The target is a PilZ domain-containing protein from Roseibium, and the sequence used here may be a single domain of it.

Target sequence: MPKREQRAHPRRKTRLRGGKVADLTDRFLSECTIFDLSKGGCRLLVPGHVALPEEILIFDDLDKTIALARVAWRDGKQLGVAFEIPPAPVSMFKAQRLQALQYNYYAVVEGD

The binder is an antibody Fv, starting from: VH: EVQLVESGGGLVQPGGSLRLSCAASGFTSSNYYMHWVRQAPGKGLEWVASIFLSDGDTSYADSVKGRFTISADTSKNTAYLQMNSLRAEDTAVYYCARERISQLGGGPKFDYWGQGTLVTVSS VL: DIQMTQSPSSLSASVGDRVTITCRASQSVWPFVAWYQQKPGKAPKLLIYSAKILQSGVPSRFSGSRSGTDFTLTISSLQPEDFATYYCQQSDNSNDLYTFGQGTKVEIK

Backbone model:
């Protein structure tokens, strides 16, 4: 009887992972789904109404990394990005600098 | 509205000590760094030390490690720089500056500066 | 260790000139580069943060750009009040270390 490696194929192709997108002025823009991750880039799912600047920061909730990426193309909710700075562990940043993404996930709380 | 005022500069002999203060007003202390930046006469800017006001975490330039201590009293909205074992090369105008912490570790953004206080180390 | 190499160290220009100042990092850095203006006897003033975001109240003739580890400050049409010394700055967010470029003095030709 033929064997099926159905579970191994889905795991090796693409794993959906949660993430967060921010702009370069420290504004949180959206949660995202990250897939098709490679050394040079990835694809994201972001709600279609969310406006995105040319360059974004991507926080990967699974690997706990932050990347700088340029939006290469967008089609509705799906977009492709090219990494300008590859994903780096959040441990390279002090925890207080990541506070808003970890606690309020959608808001910058501190006012002047 | 945000104001930073340095004080405590003066003339001191090599090996001596001096304590600088930076009195801050116009903002709450959470989510801000305070920095000391110095400028020797006719020279460029050199970062010296930083403190994150919420938790007191500090960092120092190699040139001052072991000799200088940055601290803060958030009840007084004041940062301090204790300078020990002063050398002639520590002669500079010392500025304090504020930096708001970013969500994704963004920086630097020193948006407000004091007018500076002069420290002269001379025998 | 982050090193910023700023160039030129000085330049002479006339009112109305386009002025370009560059900083080069010794390695890849985040877009977290700031530019400051300093006039004699005064504290530095923030012009640009995140490589290209204009600080509030700064005239639109100032702009910043990034290409890899090369950062550029441009003044599109130099004004009399723009004669000053300019500094780039970056940080290493893993240990909160900060580095200024050596500065560029912009003088009247």
């Amino acid at each position: 009887m033929p064997k099926r490696e159905q579970r191994a194929h889905p795991r090796r192709k693409t794993r959906l992972r949660g993430g967060k997108v921010a702009d370069l002025t420290d504004r949180f823009l959206s949660e995202c789904t990250i897939f098709d991750l490679s050394k040079g880039g990835c694809r994201l799912l972001v709600p279609g109404h969310v406006a995105l600047p040319e360059e974004i920061l991507i926080f990967d909730d699974l690997d706990k990394t932050i990347a700088l990426a340029r939006v290469a193309w967008r089609d509705g909710k799906q977009l492709g990005v090219a990494f300008e700075i590859p994903p780096a562990p959040v441990s390279m940043f002090k925890a207080q600098r990541l506070q808003a993404l970890q606690y309020n996930y959608y808001a910058v709380v501190e006012g002047d | 509205e945000v104001q930073l005022v340095e004080s405590g500069g003066g003339l001191v002999q090599p090996g001596g000590s001096l304590r600088l203060s930076c009195a801050a007003s116009g903002f709450t202390s959470s989510n801000y760094y305070m920095h000391w930046v110095r400028q020797a006469p006719g020279k460029g800017l050199e970062w010296v030390a930083s403190i994150f006001l919420s938790d007191g975490d500090t960092s120092y330039a190699d040139s001052v490690k072991g000799r200088f201590t940055i601290s803060a009293d958030t009840s007084k909205n004041t940062a301090y720089l204790q300078m020990n074992s002063l050398r002639a090369e520590d002669t500079a105008v010392y500025y304090c500056a504020r930096e708001r912490i970013s969500q994704l570790g963004g920086g630097p953004k020193f948006d407000y500066w004091g007018q500076g206080t002069l420290v002269t180390v001379s025998s | 260790d982050i090193q910023m190499t700023q160039s030129p160290s000085s330049l002479s220009a006339s009112v109305g000139d386009r002025v370009t100042i560059t900083c080069r990092a010794s390695q890849s850095v985040w877009p977290f580069v700031a530019w400051y203006q300093q006039k004699p006897g005064k504290a530095p003033k923030l012009l640009i943060y995140s490589a290209k975001i204009l600080q509030s109240g700064v005239p639109s003739r100032f702009s910043g750009s990034r290409s890899g580890t090369d950062f550029t400050l441009t003044i599109s049409s130099l004004q009399p009040e723009d004669f000053a010394t300019y500094y780039c700055q970056q940080s290493d967010n893993s240990n909160d270390l900060y580095t200024f470029g050596q500065g560029t003095k912009v003088e009247i030709k």

The site combines a loop around D26, a hydrophobic patch including L57, I66, I85 and F93, and a polar stretch bearing K94, Q96 and R97. Target residues have no prefix, while H: and L: mark the binder's heavy and light chains, each numbered sequentially. Every structure described is a model, and every outcome is a prediction from such models, not a measurement.

## Variant 1: H:G106L + L:S91G

H:G106, in CDR-H3, only grazes D26, and L:S91, in CDR-L3, has no consistent contact with the target. Together the swaps are predicted to be strongly beneficial, and both enter the running best.

H:L106 rests against F93 and hydrogen-bonds to D26 through its backbone, while L:G91 stays out of contact. Elsewhere, H:N31 gains a hydrogen bond to Q99. Covering F93 with leucine is a plausible source of the gain, but the two swaps cannot be credited separately.

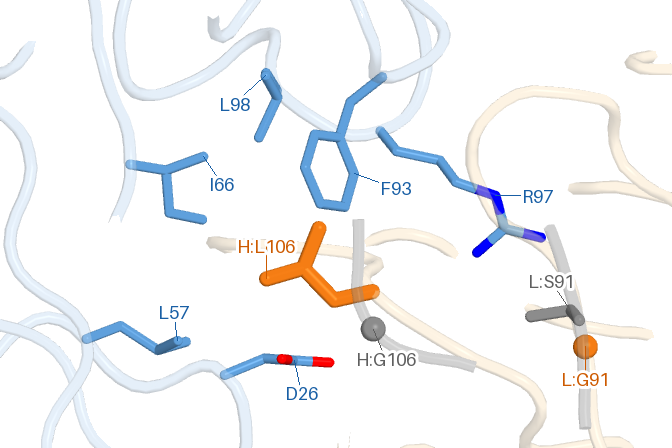
H:G106L + L:S91G near D26, F93 and R97, with old side chains gray, new ones orange and target residues blue. The close-ups each come from a single predicted structure, whose polar contacts are dashed; some don't hold up in repeat predictions, and the text doesn't count them.

## Variant 2: H:L106Q

Glutamine replaces the leucine that touches F93 and bonds to D26. The swap is predicted to be severely damaging and is discarded.

The model cannot place this variant reliably, so its contacts are unknown. A polar amide is presumably a poor partner for the ring of F93.

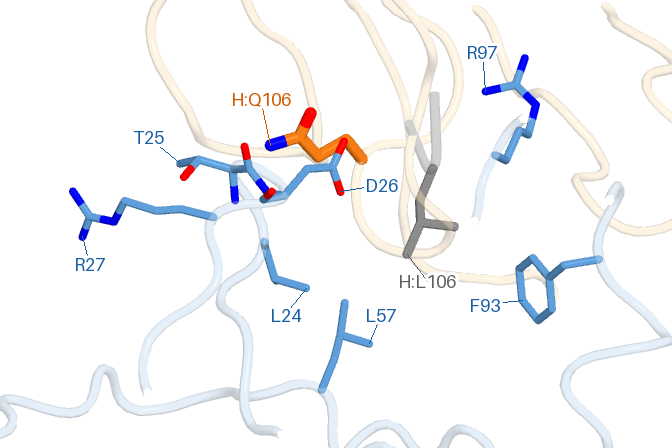
H:L106Q laid onto the earlier design's pose, near D26, F93 and R97.

## Variant 3: H:F52L

H:F52, in CDR-H2, lies against Q96. Leucine here is expected to reduce affinity, so phenylalanine stays.

Leucine still reaches Q96, but the hydrogen bonds from H:N31 to Q99 and from L:N93 to R97 disappear. A flat ring may support this polar stretch better than a branched side chain.

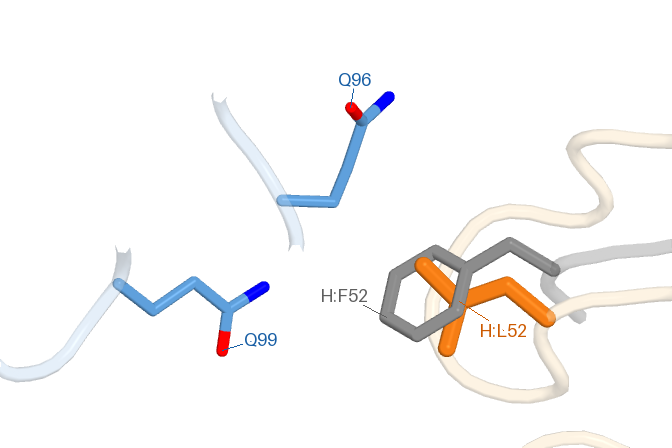
H:F52L beside Q96 and Q99.

## Variant 4: H:D55Y

H:D55, also in CDR-H2, hydrogen-bonds to Q96. Tyrosine in its place is predicted to be highly deleterious and is dropped.

The ring finds no lasting partner, and across the interface L:R66 ends up near the similarly charged R70. The likely cost is losing a short hydrogen-bond acceptor suited to the amide of Q96.

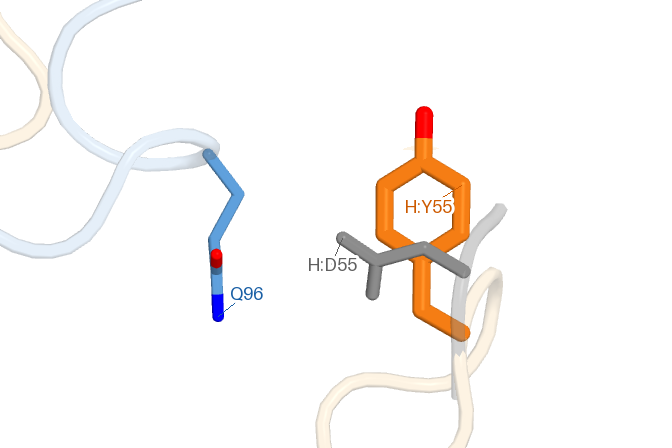
H:D55Y beside Q96.

## Variant 5: H:Y33L + H:D55F

H:Y33, in CDR-H1, leans on R97, and H:D55 supplies its bond to Q96. The pair is expected to reduce affinity sharply, and neither swap is kept.

H:L33 touches Q96 instead of R97, and H:F55 meets Q99 and Y103. H:D57 loses its salt bridge with K94. New packing apparently fails to repay the lost polar contacts, though either swap could be responsible.

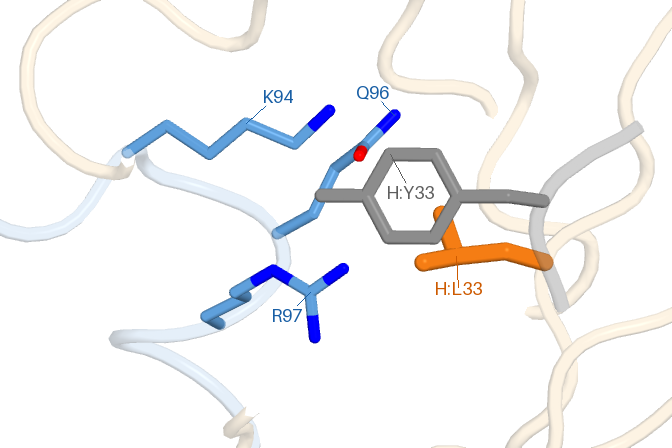
The H:Y33L swap of this pair, with K94, Q96 and R97.

## Variant 6: L:Y49L

The framework residue L:Y49 sits against T25. Changing it to leucine is predicted to be neutral, and the running best keeps tyrosine.

Leucine only brushes T25, which suggests that close packing here contributes little.

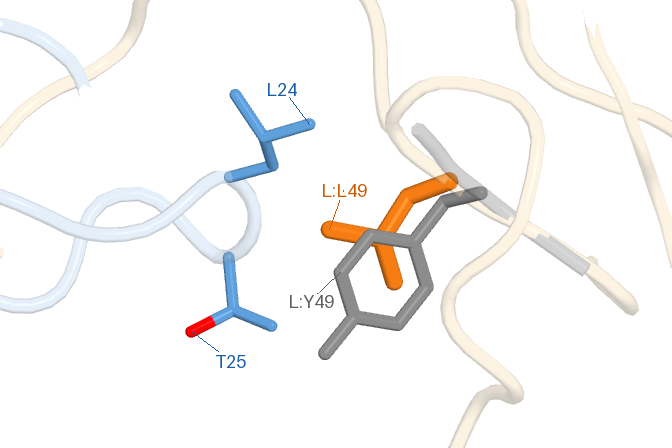
L:Y49L beside L24 and T25.

## Variant 7: H:Y33W

This time H:Y33, the neighbor of R97, changes alone. Tryptophan is predicted to be very damaging and is not adopted.

It still touches R97, but H:L106 leaves F93, and the bonds from H:N31 to Q99 and L:N93 to R97 are lost. The larger ring system may displace its neighbors: preserving one contact does not preserve the interface around it.

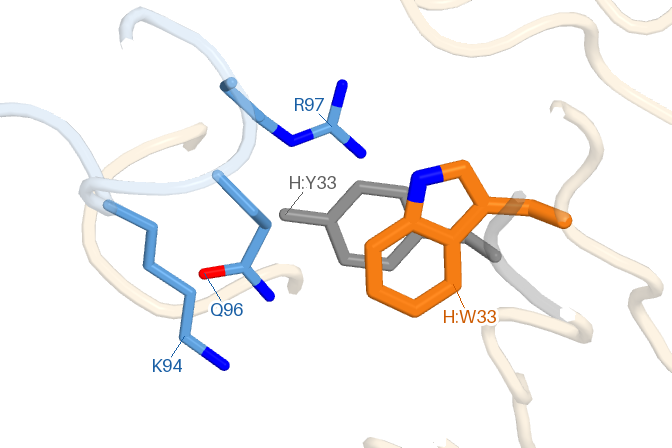
H:Y33W with K94, Q96 and R97.

## Variant 8: L:N93M

L:N93, in CDR-L3, touches F93 and R97, hydrogen-bonds to R97, and pairs backbone to backbone with K94. Methionine is expected to enhance affinity and joins the running best.

The bond to R97 goes, but the packing and backbone pairing remain, and L:W30 gains contact with M92. A flexible, nonpolar side chain probably suits the ring of F93 and the hydrocarbon stem of R97 well enough to outweigh the lost bond.

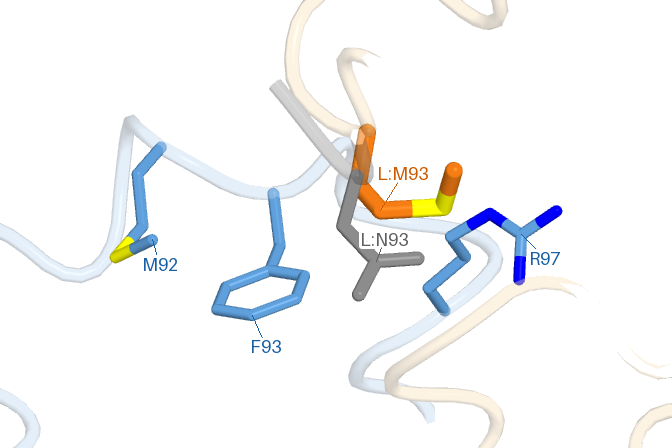
L:N93M with M92, F93 and R97.

## Variant 9: L:D96T

L:D96, in CDR-L3, lies against K94 and forms salt bridges with both K94 and R97. The swap to threonine is predicted to be strongly deleterious, so aspartate remains.

Threonine just skims K94, and H:D57 also loses its hydrogen bond to Q96. Removing a negative charge from beside these basic residues is the likely cause.

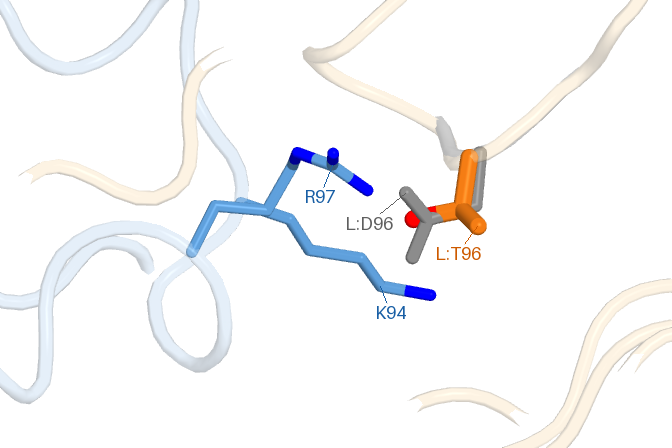
L:D96T with K94 and R97.

## Variant 10: H:N31L + H:G105Y

H:N31, in CDR-H1, hydrogen-bonds to Q99, while H:G105, in CDR-H3, bonds to R97 through its backbone. A large drop in affinity is expected, and both swaps are set aside.

H:L31 makes only glancing contact with Y103. H:Y105 lies against D26 without the bonds to R97, and its neighbors H:L104 and H:L106 lose contacts with D26. Glycine may allow a close approach that tyrosine prevents, although its effect cannot be separated from that of H:N31L.

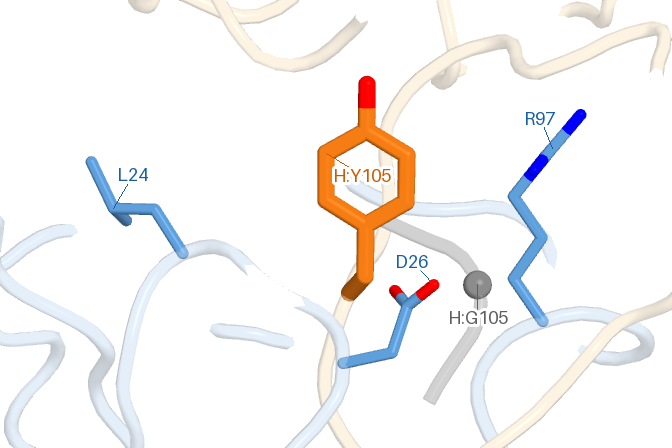
The H:G105Y swap of this pair, with L24, D26 and R97.

## Variant 11: H:L106K

Lysine now replaces H:L106, the partner of F93 and D26. It is predicted to be severely damaging, and leucine is retained.

The binder settles in a different position, with lysine holding no stable contact despite the acidic D26 nearby in the earlier pose. Together with glutamine, this suggests that the position needs a nonpolar side chain against F93.

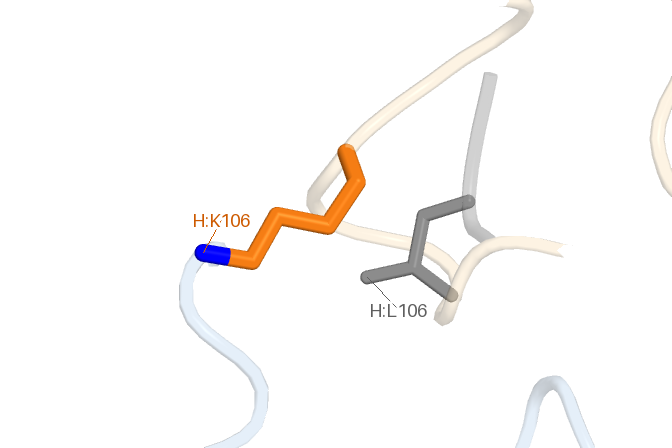
H:L106K, with the old binder laid onto the new pose and no target residue near enough to draw.

## Variant 12: H:Y33I + L:D96S

H:Y33 rests on R97, and L:D96 bridges to K94 and R97. The combination is predicted to be deleterious and is not carried forward.

Isoleucine scarcely reaches R97, and serine touches K94 without any salt bridge. H:F52 gains contact with both basic residues, perhaps explaining why the penalty is milder than for L:D96T. The lost charge probably matters again, but the blame cannot be divided.

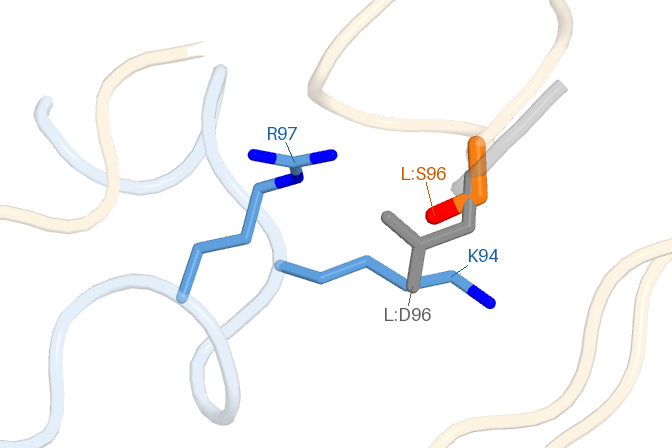
The L:D96S swap of this pair, with K94 and R97.

## Variant 13: H:I101L

H:I101, in CDR-H3, makes only light contact with Q96 and R97. Its isomer leucine is expected to reduce affinity greatly and is discarded.

Leucine packs more fully against R97, yet H:N31 loses Q99 and L:S94 loses its packing and backbone bond with M92. The local contacts do not explain the penalty; isoleucine's shape may help to position the loop.

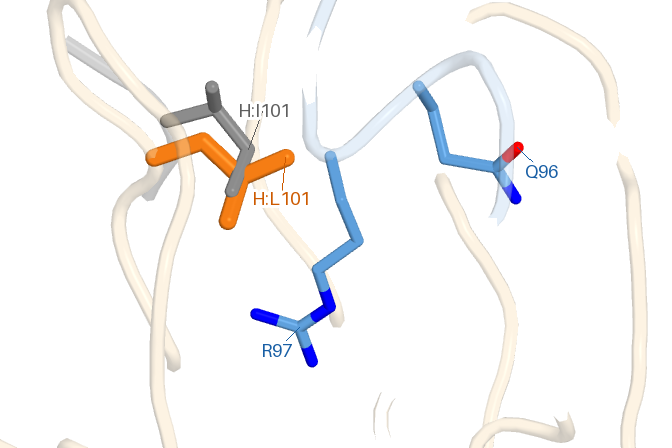
H:I101L with Q96 and R97.

## Variant 14: H:D55S + H:I101V

H:D55 bonds to Q96, and H:I101 brushes Q96 and R97. These smaller replacements are predicted to be damaging, leaving the running best unchanged.

Serine has no persistent contact, valine only skims Q96, and the bond from H:N31 to Q99 is lost. Valine retains isoleucine's branching near the backbone, which might make it gentler than leucine, but the paired swap leaves that uncertain.

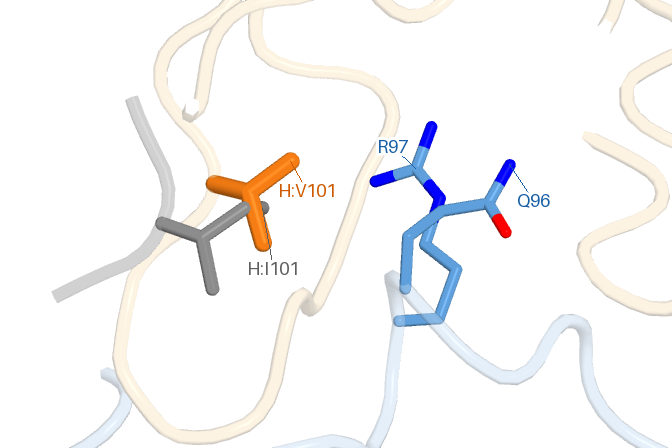
The H:I101V swap of this pair, with Q96 and R97.

## Variant 15: H:G107S

H:G107, in CDR-H3, is in marginal contact with R97. Serine is predicted to be advantageous and becomes part of the running best.

Serine itself only grazes D26 and R97. The gains lie earlier in the loop, where H:Q103 pairs backbone to backbone with Q99 and H:L104 meets A100. Being less flexible than glycine, serine may favor a loop shape that fits the target.

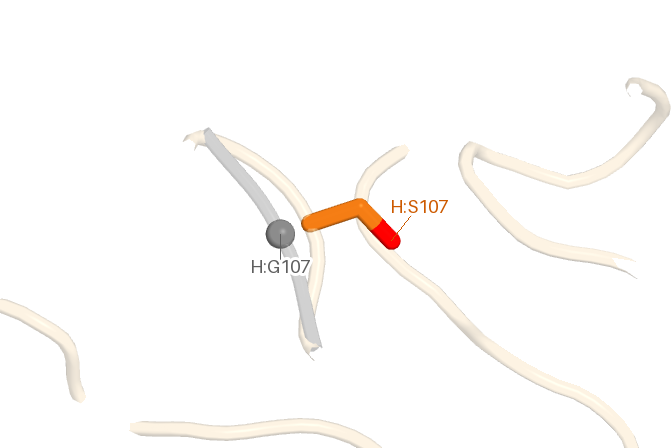
H:G107S, with no target residue near enough to draw.

## Variant 16: L:P31F

L:P31, in CDR-L1, sits against L68. Phenylalanine is expected to reduce affinity, so proline stays.

The ring reaches L24 and L57 instead, while L:V29 loses I85, L:W30 loses A67, and L:K52 comes near the positive R70. Compact, rigid proline probably holds its neighbors in place on the hydrophobic patch.

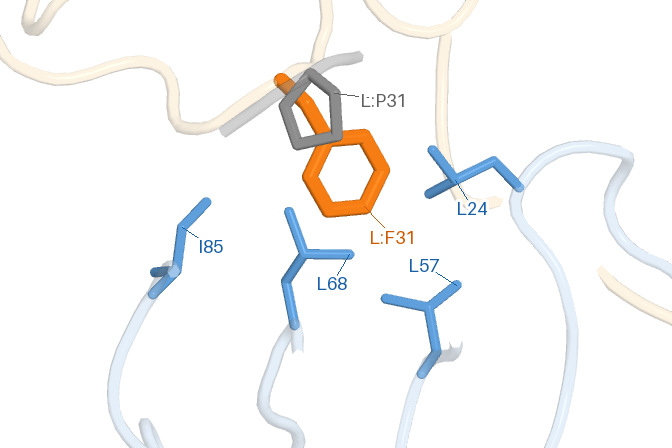
L:P31F with L24, L57, L68 and I85.

## Variant 17: L:F32K

L:F32, also in CDR-L1, covers L57 and F93. Lysine here is predicted to be highly deleterious and is left out.

It keeps no regular contact with the target, and H:L104 also loses L98. A charged side chain is likely a poor substitute for a ring on this nonpolar surface.

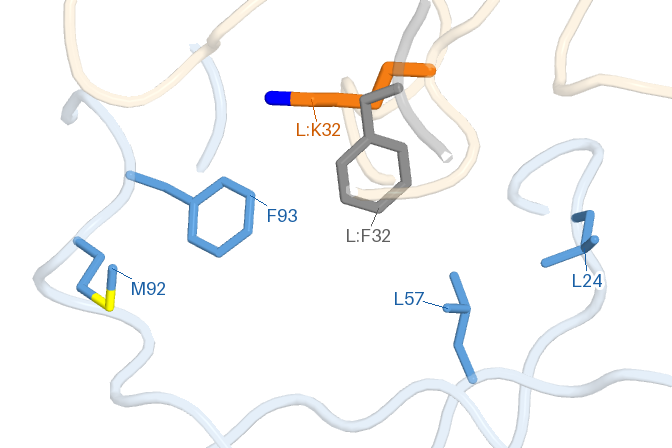
L:F32K with L24, L57, M92 and F93.

## The final design

The best design overall is variant 15, which carries H:G106L + H:G107S + L:S91G + L:N93M. It is predicted to bind far better than the start, and its interface is modeled with confidence.

Final sequence: VH: EVQLVESGGGLVQPGGSLRLSCAASGFTSSNYYMHWVRQAPGKGLEWVASIFLSDGDTSYADSVKGRFTISADTSKNTAYLQMNSLRAEDTAVYYCARERISQLGLSPKFDYWGQGTLVTVSS VL: DIQMTQSPSSLSASVGDRVTITCRASQSVWPFVAWYQQKPGKAPKLLIYSAKILQSGVPSRFSGSRSGTDFTLTISSLQPEDFATYYCQQGDMSNDLYTFGQGTKVEIK

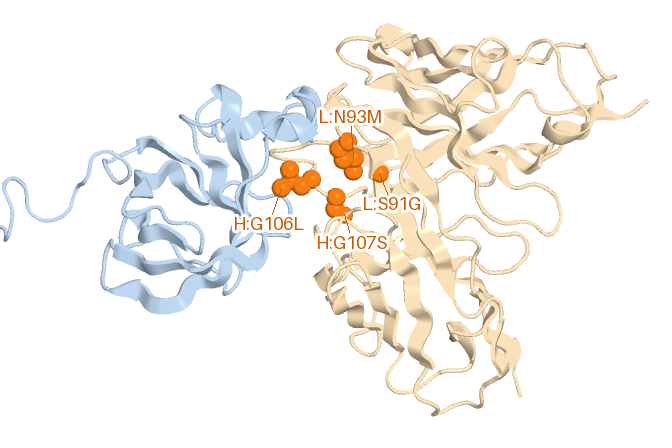
The whole final complex, with the target pale blue, the binder pale orange and the side chains that differ from the start as orange spheres.

## What this target wants

The predictions favor nonpolar side chains around F93: leucine at H:106, methionine at L:93 and phenylalanine at L:32. Beside them, L:V29, L:W30 and the compact L:P31 cover the rest of the hydrophobic patch.

Along K94, Q96 and R97, they favor acidic partners, with L:D96 bridging the basic residues and H:D55 bonding to Q96. H:D57 and H:E99 also form salt bridges there, though neither is varied. Tyrosine at H:33 and phenylalanine at H:52 fare better than their replacements.

In CDR-H3, which runs between D26 and the helix bearing R97, the models prefer isoleucine at H:101 and serine at H:107, probably for loop shape, and less certainly glycine at H:105. The contact of L:Y49 with T25 appears dispensable.

The changes to avoid, on these predictions, are polar or charged side chains at H:106, a charge at L:32, removal of the aspartates at L:96 and H:55, and extra bulk at H:33 or L:31.